# An antibody Fv against a 4Fe-4S binding domain protein

The target is a 4Fe-4S binding domain protein from Eubacteriales, possibly a single domain of a larger protein. The site lies near its N-terminus, on helical stretches and the loop that follows them.

Target sequence: MDNNALFKILVKSYIDNNFEDTVDNLLNKDDANKDELSKIISSLCGVEGSYTKNNFSRELKKAISNYTANNKVVIKVKNCCMNCTSSDTKTLCQSSCPFDAIVIDESKHTTLIDSAKCTDCGFCIEACPNGNYIDKIEYLPLLSSI

Starting Fv, heavy (VH) and light (VL): VH: QVQLQESGPGLVAPSQSLSITCTVSGFSLTLYAVNWVRQPPGKGLEWLGMIYRTGNKEYNSALKSRLSISKDNSKSQVFLKMNSLHTDDTARYYCARLFLVSIDYWGQGTTVTVSS VL: DIVLTQSPASLSASVGETVTITCRASGNAKNHVAWYQQKQGKSPQLLVYYASLLADGVPSRFSGSGSGTQYSLKINSLQPDDFGSYYCQHDYKEVTFGGGTKLEIK

Backbone model:
Amino acid sequence: MDNNALFKILVKSYIDNNFEDTVDNLLNKDDANKDELSKIISSLCGVEGSYTKNNFSRELKKAISNYTANNKVVIKVKNCCMNCTSSDTKTLCQSSCPFDAIVIDESKHTTLIDSAKCTDCGFCIEACPNGNYIDKIEYLPLLSSI
Amino acid sequence: QVQLQESGPGLVAPSQSLSITCTVSGFSLTLYAVNWVRQPPGKGLEWLGMIYRTGNKEYNSALKSRLSISKDNSKSQVFLKMNSLHTDDTARYYCARLFLVSIDYWGQGTTVTVSS
Amino acid sequence: DIVLTQSPASLSASVGETVTITCRASGNAKNHVAWYQQKQGKSPQLLVYYASLLADGVPSRFSGSGSGTQYSLKINSLQPDDFGSYYCQHDYKEVTFGGGTKLEIK
């Protein structure tokens, strides 16, 4: 997915008051990865969110309007199967984190960010070969606050 | 470099079936949907249908009873089948990649003539 | 369900002129409109998506605009290479094309 073109669509639709219909159309075109695409769209809008049937775009618009500057910036957007485990049983993203903020969710066999330890440094973004972590882009929340 | 290339029969008799293969390169069918569009000689573009990355499909409602779209992700191929051909089905047939909400790459097209 | 009506059906203009092609939707298209160029004997190429965003590599002398039921493609400083046919497209769940506009260079 080309995130630059997606970001331009999200910004224009927000300015033009077509945001919810546009987001719904994007998710309708990508029916295999609604959960993943929803997380990418949320990150491009500077907020956290996950897919909810028939409600995601409305909740996303609310989240943009309610944005605060202290929101978490680095988020996990994809689940992984932890195939990058090193010889010490740590994943590459775990090994990259200087604050030990990447923990194992044993029930889902995947990694999670412990928001209490994470400093939004972004080393996990660079370390993950599969693009499972992303920075949020705060353009829309800042624009909406003026 | 994104490429799509159609391969079809050229000449087909009425009432027979049409099969066209779209071979793609430079992108994965597990990541992008593909559209089928045709253009009769001297006329405009007509959308036939699409296959999503999941294998789900949408068809032009006027043609749906005669169309079947499928794909093989491992071979990077998308297939169009149209049954019960008429001379009005003579056209250039394109496969084309969906980019977000628009079609960004088109094949060169293959001409199919329906004639006895 | 949205029907697109393009006008004019054909247009002649000189190099250096500015031309505008219009696309009228039967209902509110909510900016889900794209524009394509098709040169004689070639495949269509995307020019504009989401009403006004230029596709990569498209010269800035092309511009899309509009909202609601009225959309336009504008070509400033017409070049010889711009002749051919132009199509608008609406793409929500179903995909429809306008009837096309043939642009001929004098």

Numbering runs sequentially along each chain, not by an antibody scheme. Every structure and effect on binding here comes from a prediction model, and none is measured. Each mutant is compared with the parent, the best design up to that point.

## The light chain and CDR-H3 along the helices

What light H32S does to predicted binding is leave it about as is. The histidine rests against target T22 and N25 and hydrogen-bonds to N25, whereas serine only grazes N25. Heavy L98 also loses target K29. The histidine's contacts appear dispensable, and the parent stays.

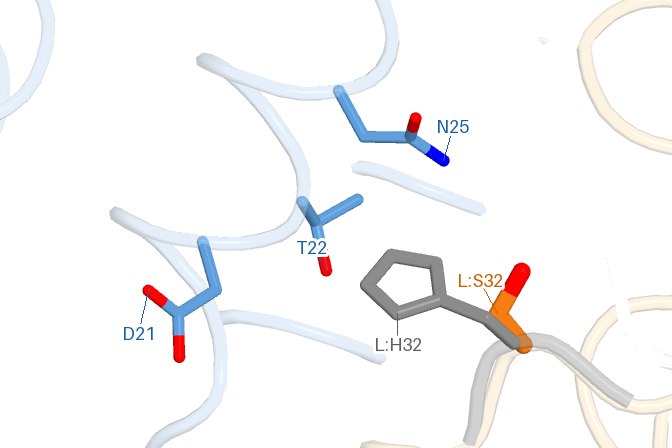
Light H32S beside target D21, T22 and N25, with the old side chain gray, the new one orange and target residues blue. In every panel, a dashed line is a polar contact in that particular model; the discussion ignores those that don't recur across predictions.

Should light S52Q + L53E be adopted, the target is expected to be held more weakly. Light L53 lies across target K8, I9 and K12; glutamate keeps the lysines but loses I9. Light Q52 merely brushes target K12 and D16, and heavy F99 loses target D2 and A5. Uncovering the hydrophobic I9 is a plausible cost, though the pair does not separate the edits. Neither is kept.

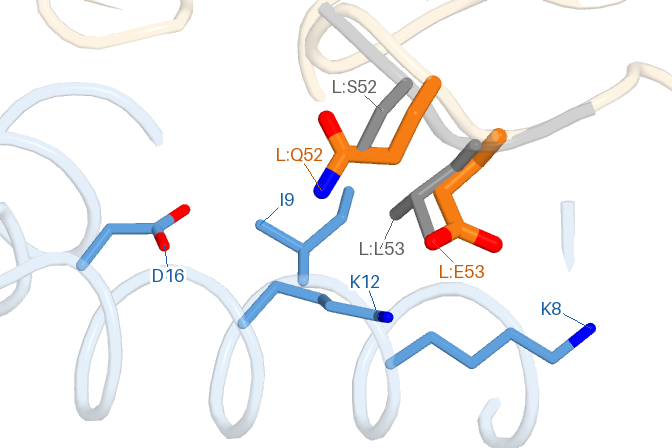
Light S52Q + L53E with target K8, I9, K12 and D16.

Computed for heavy L100E + light N31Y: weaker binding to the target. Heavy L100 nestles among target M1, A5, L6, I9 and L26, a nonpolar patch that glutamate only skims. Light Y31 replaces a hydrogen bond to target D16 with packing against D16 and N18. A charge in the nonpolar patch is the likelier problem, although the tyrosine may contribute. Both are dropped.

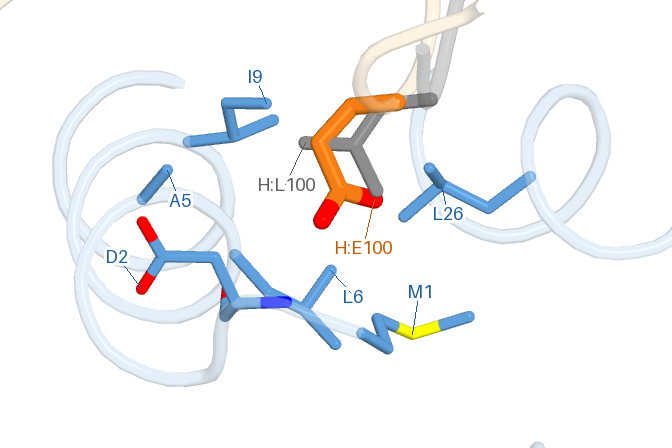
Heavy L100E with target M1, D2, A5, L6, I9 and L26.

## CDR-H2 at the target loop

Against the target, heavy N56T makes for an essentially unchanged binder in the prediction. Asparagine hydrogen-bonds to target D31, which threonine hardly reaches. That side-chain bond seems to be worth little, and the parent stands.

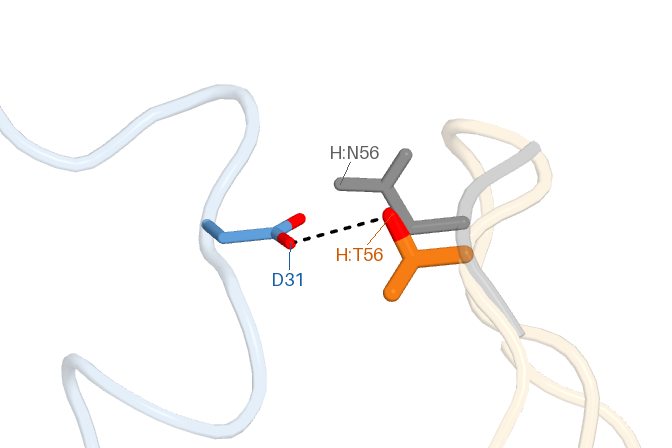
Heavy N56T next to target D31.

What heavy T54A does to modelled binding is strengthen it. Threonine hydrogen-bonds to target D31 and sits against D31 and A32. Alanine keeps the packing, and the backbone of heavy R53, A54 and G55 now bonds to D31. Heavy Y32 also gains a bond to the target M1 backbone, while heavy R53 loses target N33. The smaller side chain probably lets the loop close around the aspartate, since backbone NH groups cradle a carboxylate well. This mutant becomes the parent.

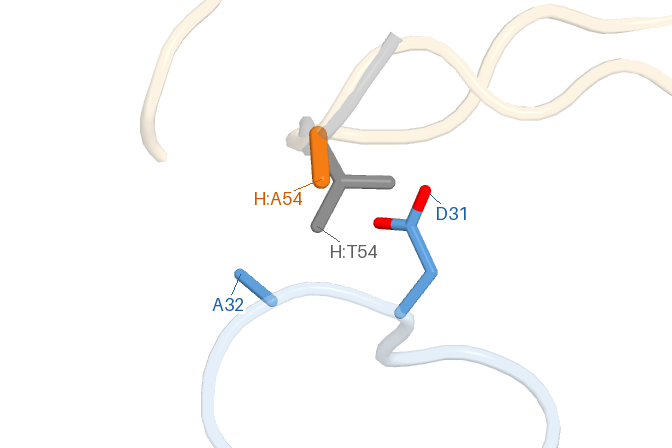
Heavy T54A with target D31 and A32.

## CDR-H3 and the light chain at the N-terminal helix

Should heavy L100D be adopted, the target is predicted to be held far more weakly. Leucine covers target M1, A5, L6, I9 and L26, but with aspartate the model cannot place the antibody reliably, so there are no new contacts to read. Together with the glutamate mutant, this suggests that the patch resists burial of an acid. The leucine stays.

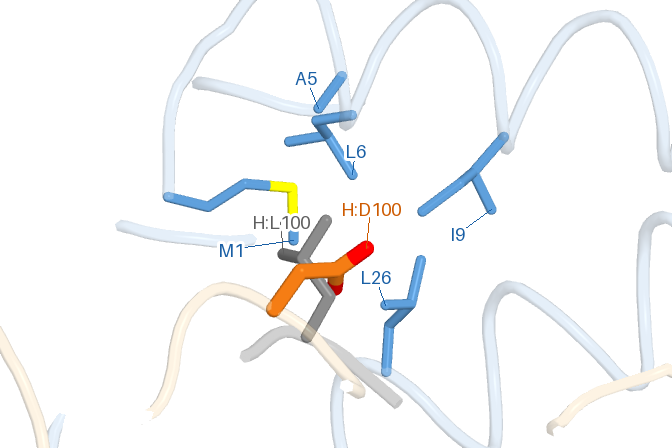
Heavy L100D with target M1, A5, L6, I9 and L26.

Computed for heavy F99W + light Y49R: much weaker binding. In the parent, heavy F99 meets target D2 and A5, and the framework residue light Y49 covers target A5 and I9. The mutant yields no trustworthy arrangement of the complex. Tryptophan may be too bulky, or arginine may suit the nonpolar surface poorly, especially near target K8. The causes cannot be separated, and neither edit is kept.

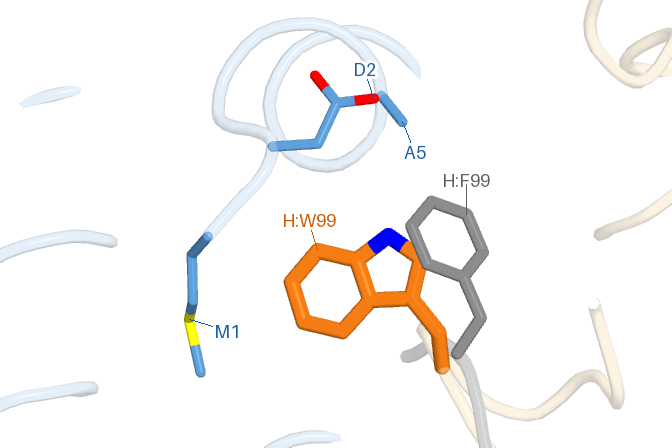
Heavy F99W with target M1, D2 and A5.

Against the target, heavy F99I makes for a far worse predicted binder. Isoleucine gives up the ring's contact with target A5 and only grazes D2. Farther away, heavy R53 and A54 lose their backbone bonds to target D31. Hydrophobicity alone seems insufficient here, and a branched side chain in place of a flat ring may shift how the whole Fv sits. The parent is retained.

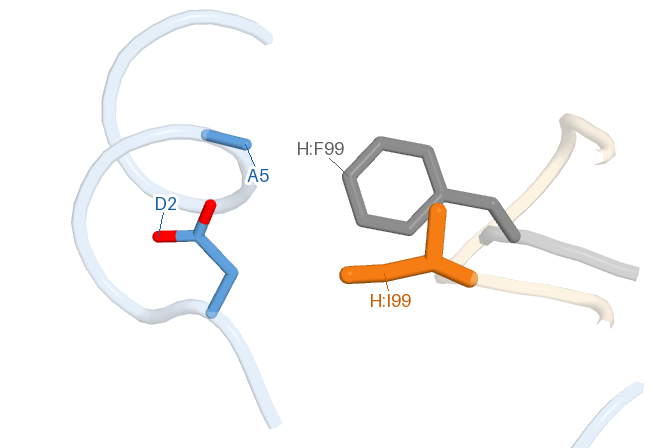
Heavy F99I with target D2 and A5.

What light N31Q does to predicted binding is leave it much the same. The longer amide exchanges a hydrogen bond to target D16 for one to K12, while the light K30 backbone and light Y50 gain bonds to target N18. This polar edge apparently accepts alternative partners without net benefit, so the asparagine stays.

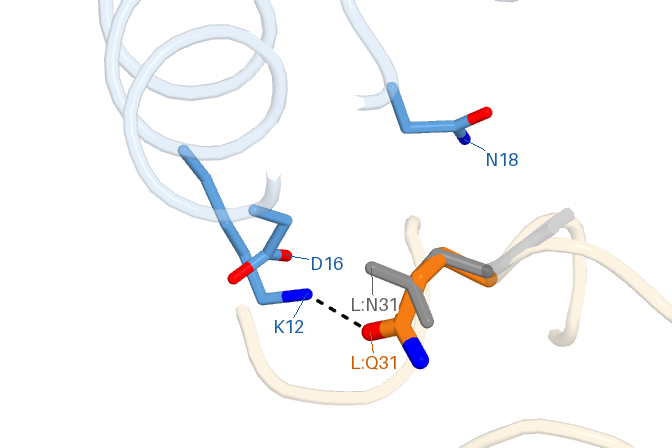
Light N31Q with target K12, D16 and N18.

Should light L53E be adopted alone, the target is expected to be held far more weakly. Glutamate forms a salt bridge with target K12 but abandons the leucine's contacts with K8 and I9. Heavy R53 and A54 again lose their backbone bonds to target D31. Both mutants carrying this glutamate lose its contact with I9, which suggests that an exposed ion pair cannot replace nonpolar cover. The edit is dropped.

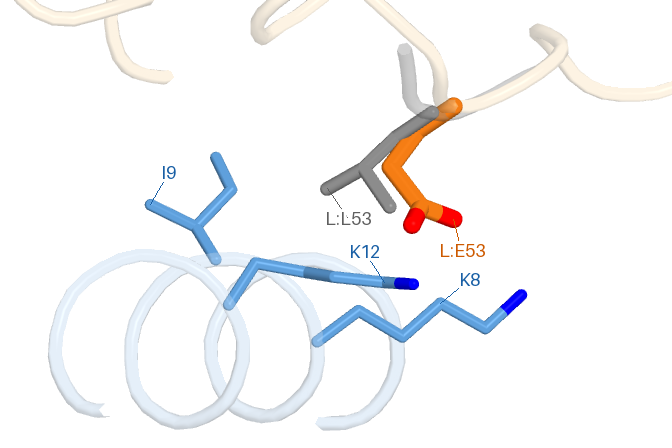
Light L53E with target K8, I9 and K12.

## CDR-H2 and its flank

Computed for heavy N56R: tighter binding to the target. In this parent, asparagine lies against target D31 and bonds to it through both side chain and backbone. Arginine keeps the packing and the backbone bond, and trades the side-chain bond for one to the target N28 backbone. Heavy Y32 loses its bond to target M1. Greater reach and a positive charge near the acidic loop may explain a gain that threonine does not offer, although no salt bridge appears. This mutant is the new parent.

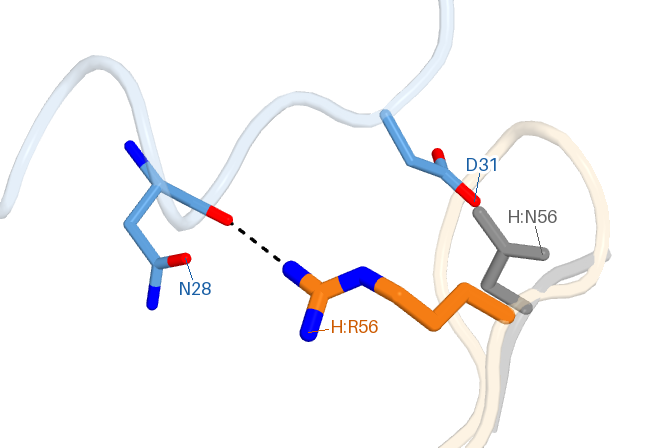
Heavy N56R with target N28 and D31.

Against the target, heavy K57T makes for a binder predicted to be about the same. Neither lysine nor threonine makes lasting contact with the target, which probably explains the indifference. The lysine is retained.

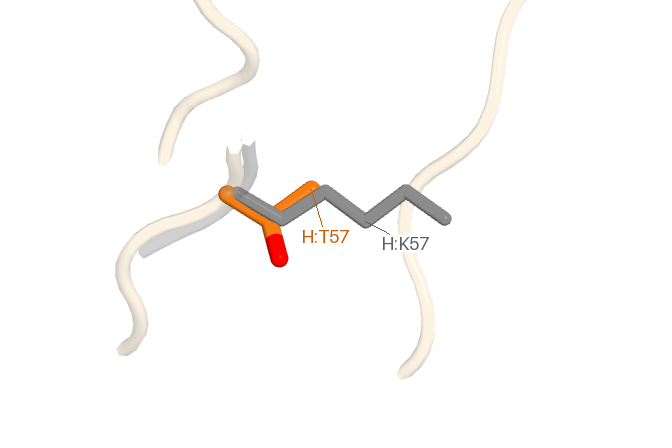
Heavy K57T, with no target residue near enough to be drawn.

## CDR-H3, CDR-H1 and CDR-L1 along the helices

What heavy F99Y does to computed binding is leave it roughly unchanged. Tyrosine swaps packing against target D2 and A5 for contact with M1 and a hydrogen bond to the D2 backbone, while heavy L98 loses target K29. Set beside the isoleucine result, this points to the aromatic ring mattering more than its exact partners. The parent stays.

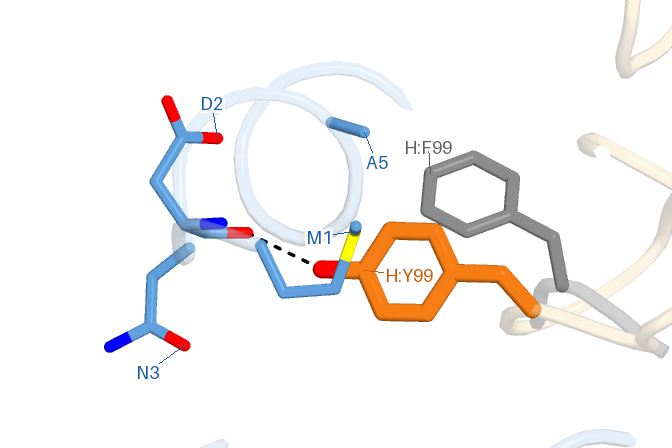
Heavy F99Y with target M1, D2, N3 and A5.

Should heavy A33I + light H32F be adopted, the target is predicted to be held more tightly. Heavy A33 has no consistent partner, whereas isoleucine reaches target K29, whose long aliphatic stem can suit a nonpolar neighbour. Light H32, which in this parent bonds to target D21 and touches T22 and N25, becomes a ring lying against all of them. The light K30 backbone and light Y50 gain bonds to target N18, while heavy R56 loses its bond to target N28 and heavy F99 loses target A5. Added packing plausibly outweighs the losses, but neither edit can be credited alone. Both are carried forward.

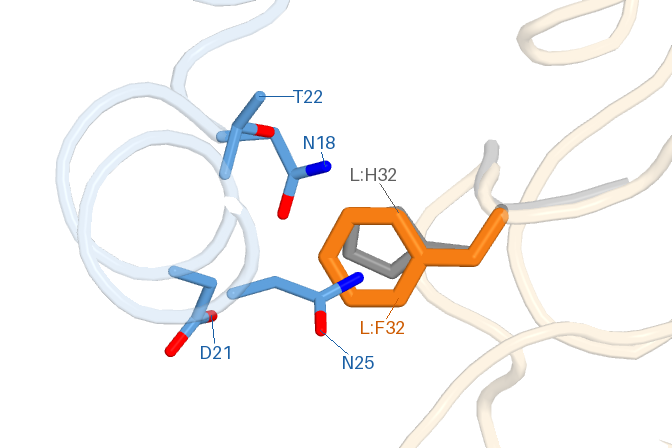
Light H32F with target N18, D21, T22 and N25.

## The resulting interface

The best design carries heavy A33I + T54A + N56R and light H32F. It is predicted to bind far better than the start, with a confidently modelled interface.

Its sequence is: VH: QVQLQESGPGLVAPSQSLSITCTVSGFSLTLYIVNWVRQPPGKGLEWLGMIYRAGRKEYNSALKSRLSISKDNSKSQVFLKMNSLHTDDTARYYCARLFLVSIDYWGQGTTVTVSS VL: DIVLTQSPASLSASVGETVTITCRASGNAKNFVAWYQQKQGKSPQLLVYYASLLADGVPSRFSGSGSGTQYSLKINSLQPDDFGSYYCQHDYKEVTFGGGTKLEIK

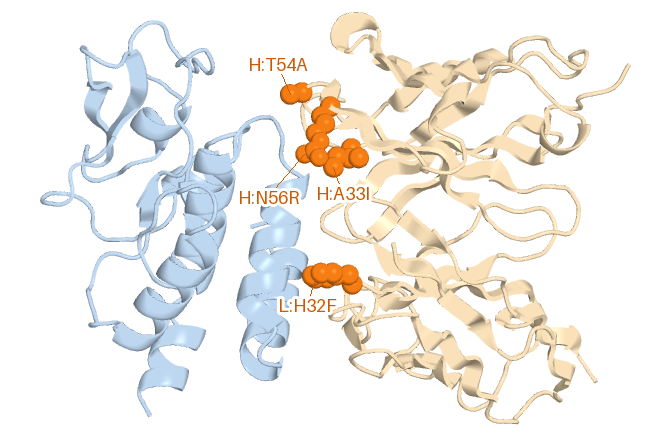
The whole final complex, with the target pale blue, the binder pale orange and side chains that differ from the start as orange spheres.

## What this target wants

The predictions favor nonpolar cover over target A5, L6, I9 and L26, supplied by leucines at heavy 100 and light 53 alongside light Y49 and Y50. Heavy 99 does best with phenylalanine or tyrosine, even though its direct contacts fade in the final model.

At the acidic loop, they favor a small residue at heavy 54, with the CDR-H2 backbone gripping target D31, and arginine at heavy 56. Heavy R53 pairs with target D30, though it is never varied. Between the two regions, isoleucine at heavy 33 and phenylalanine at light 32 are favored as a pair. In the final model, target K29 lies against heavy I33, Y52 and L98 and forms a salt bridge with light D91, while light K30 pairs with target D21.

The predictions argue against acids at heavy 100 or light 53, isoleucine at heavy 99, and the combination of heavy F99W + light Y49R. Conservative exchange of hydrogen-bond partners at light 31, or editing heavy 57 away from the target, is expected to change little.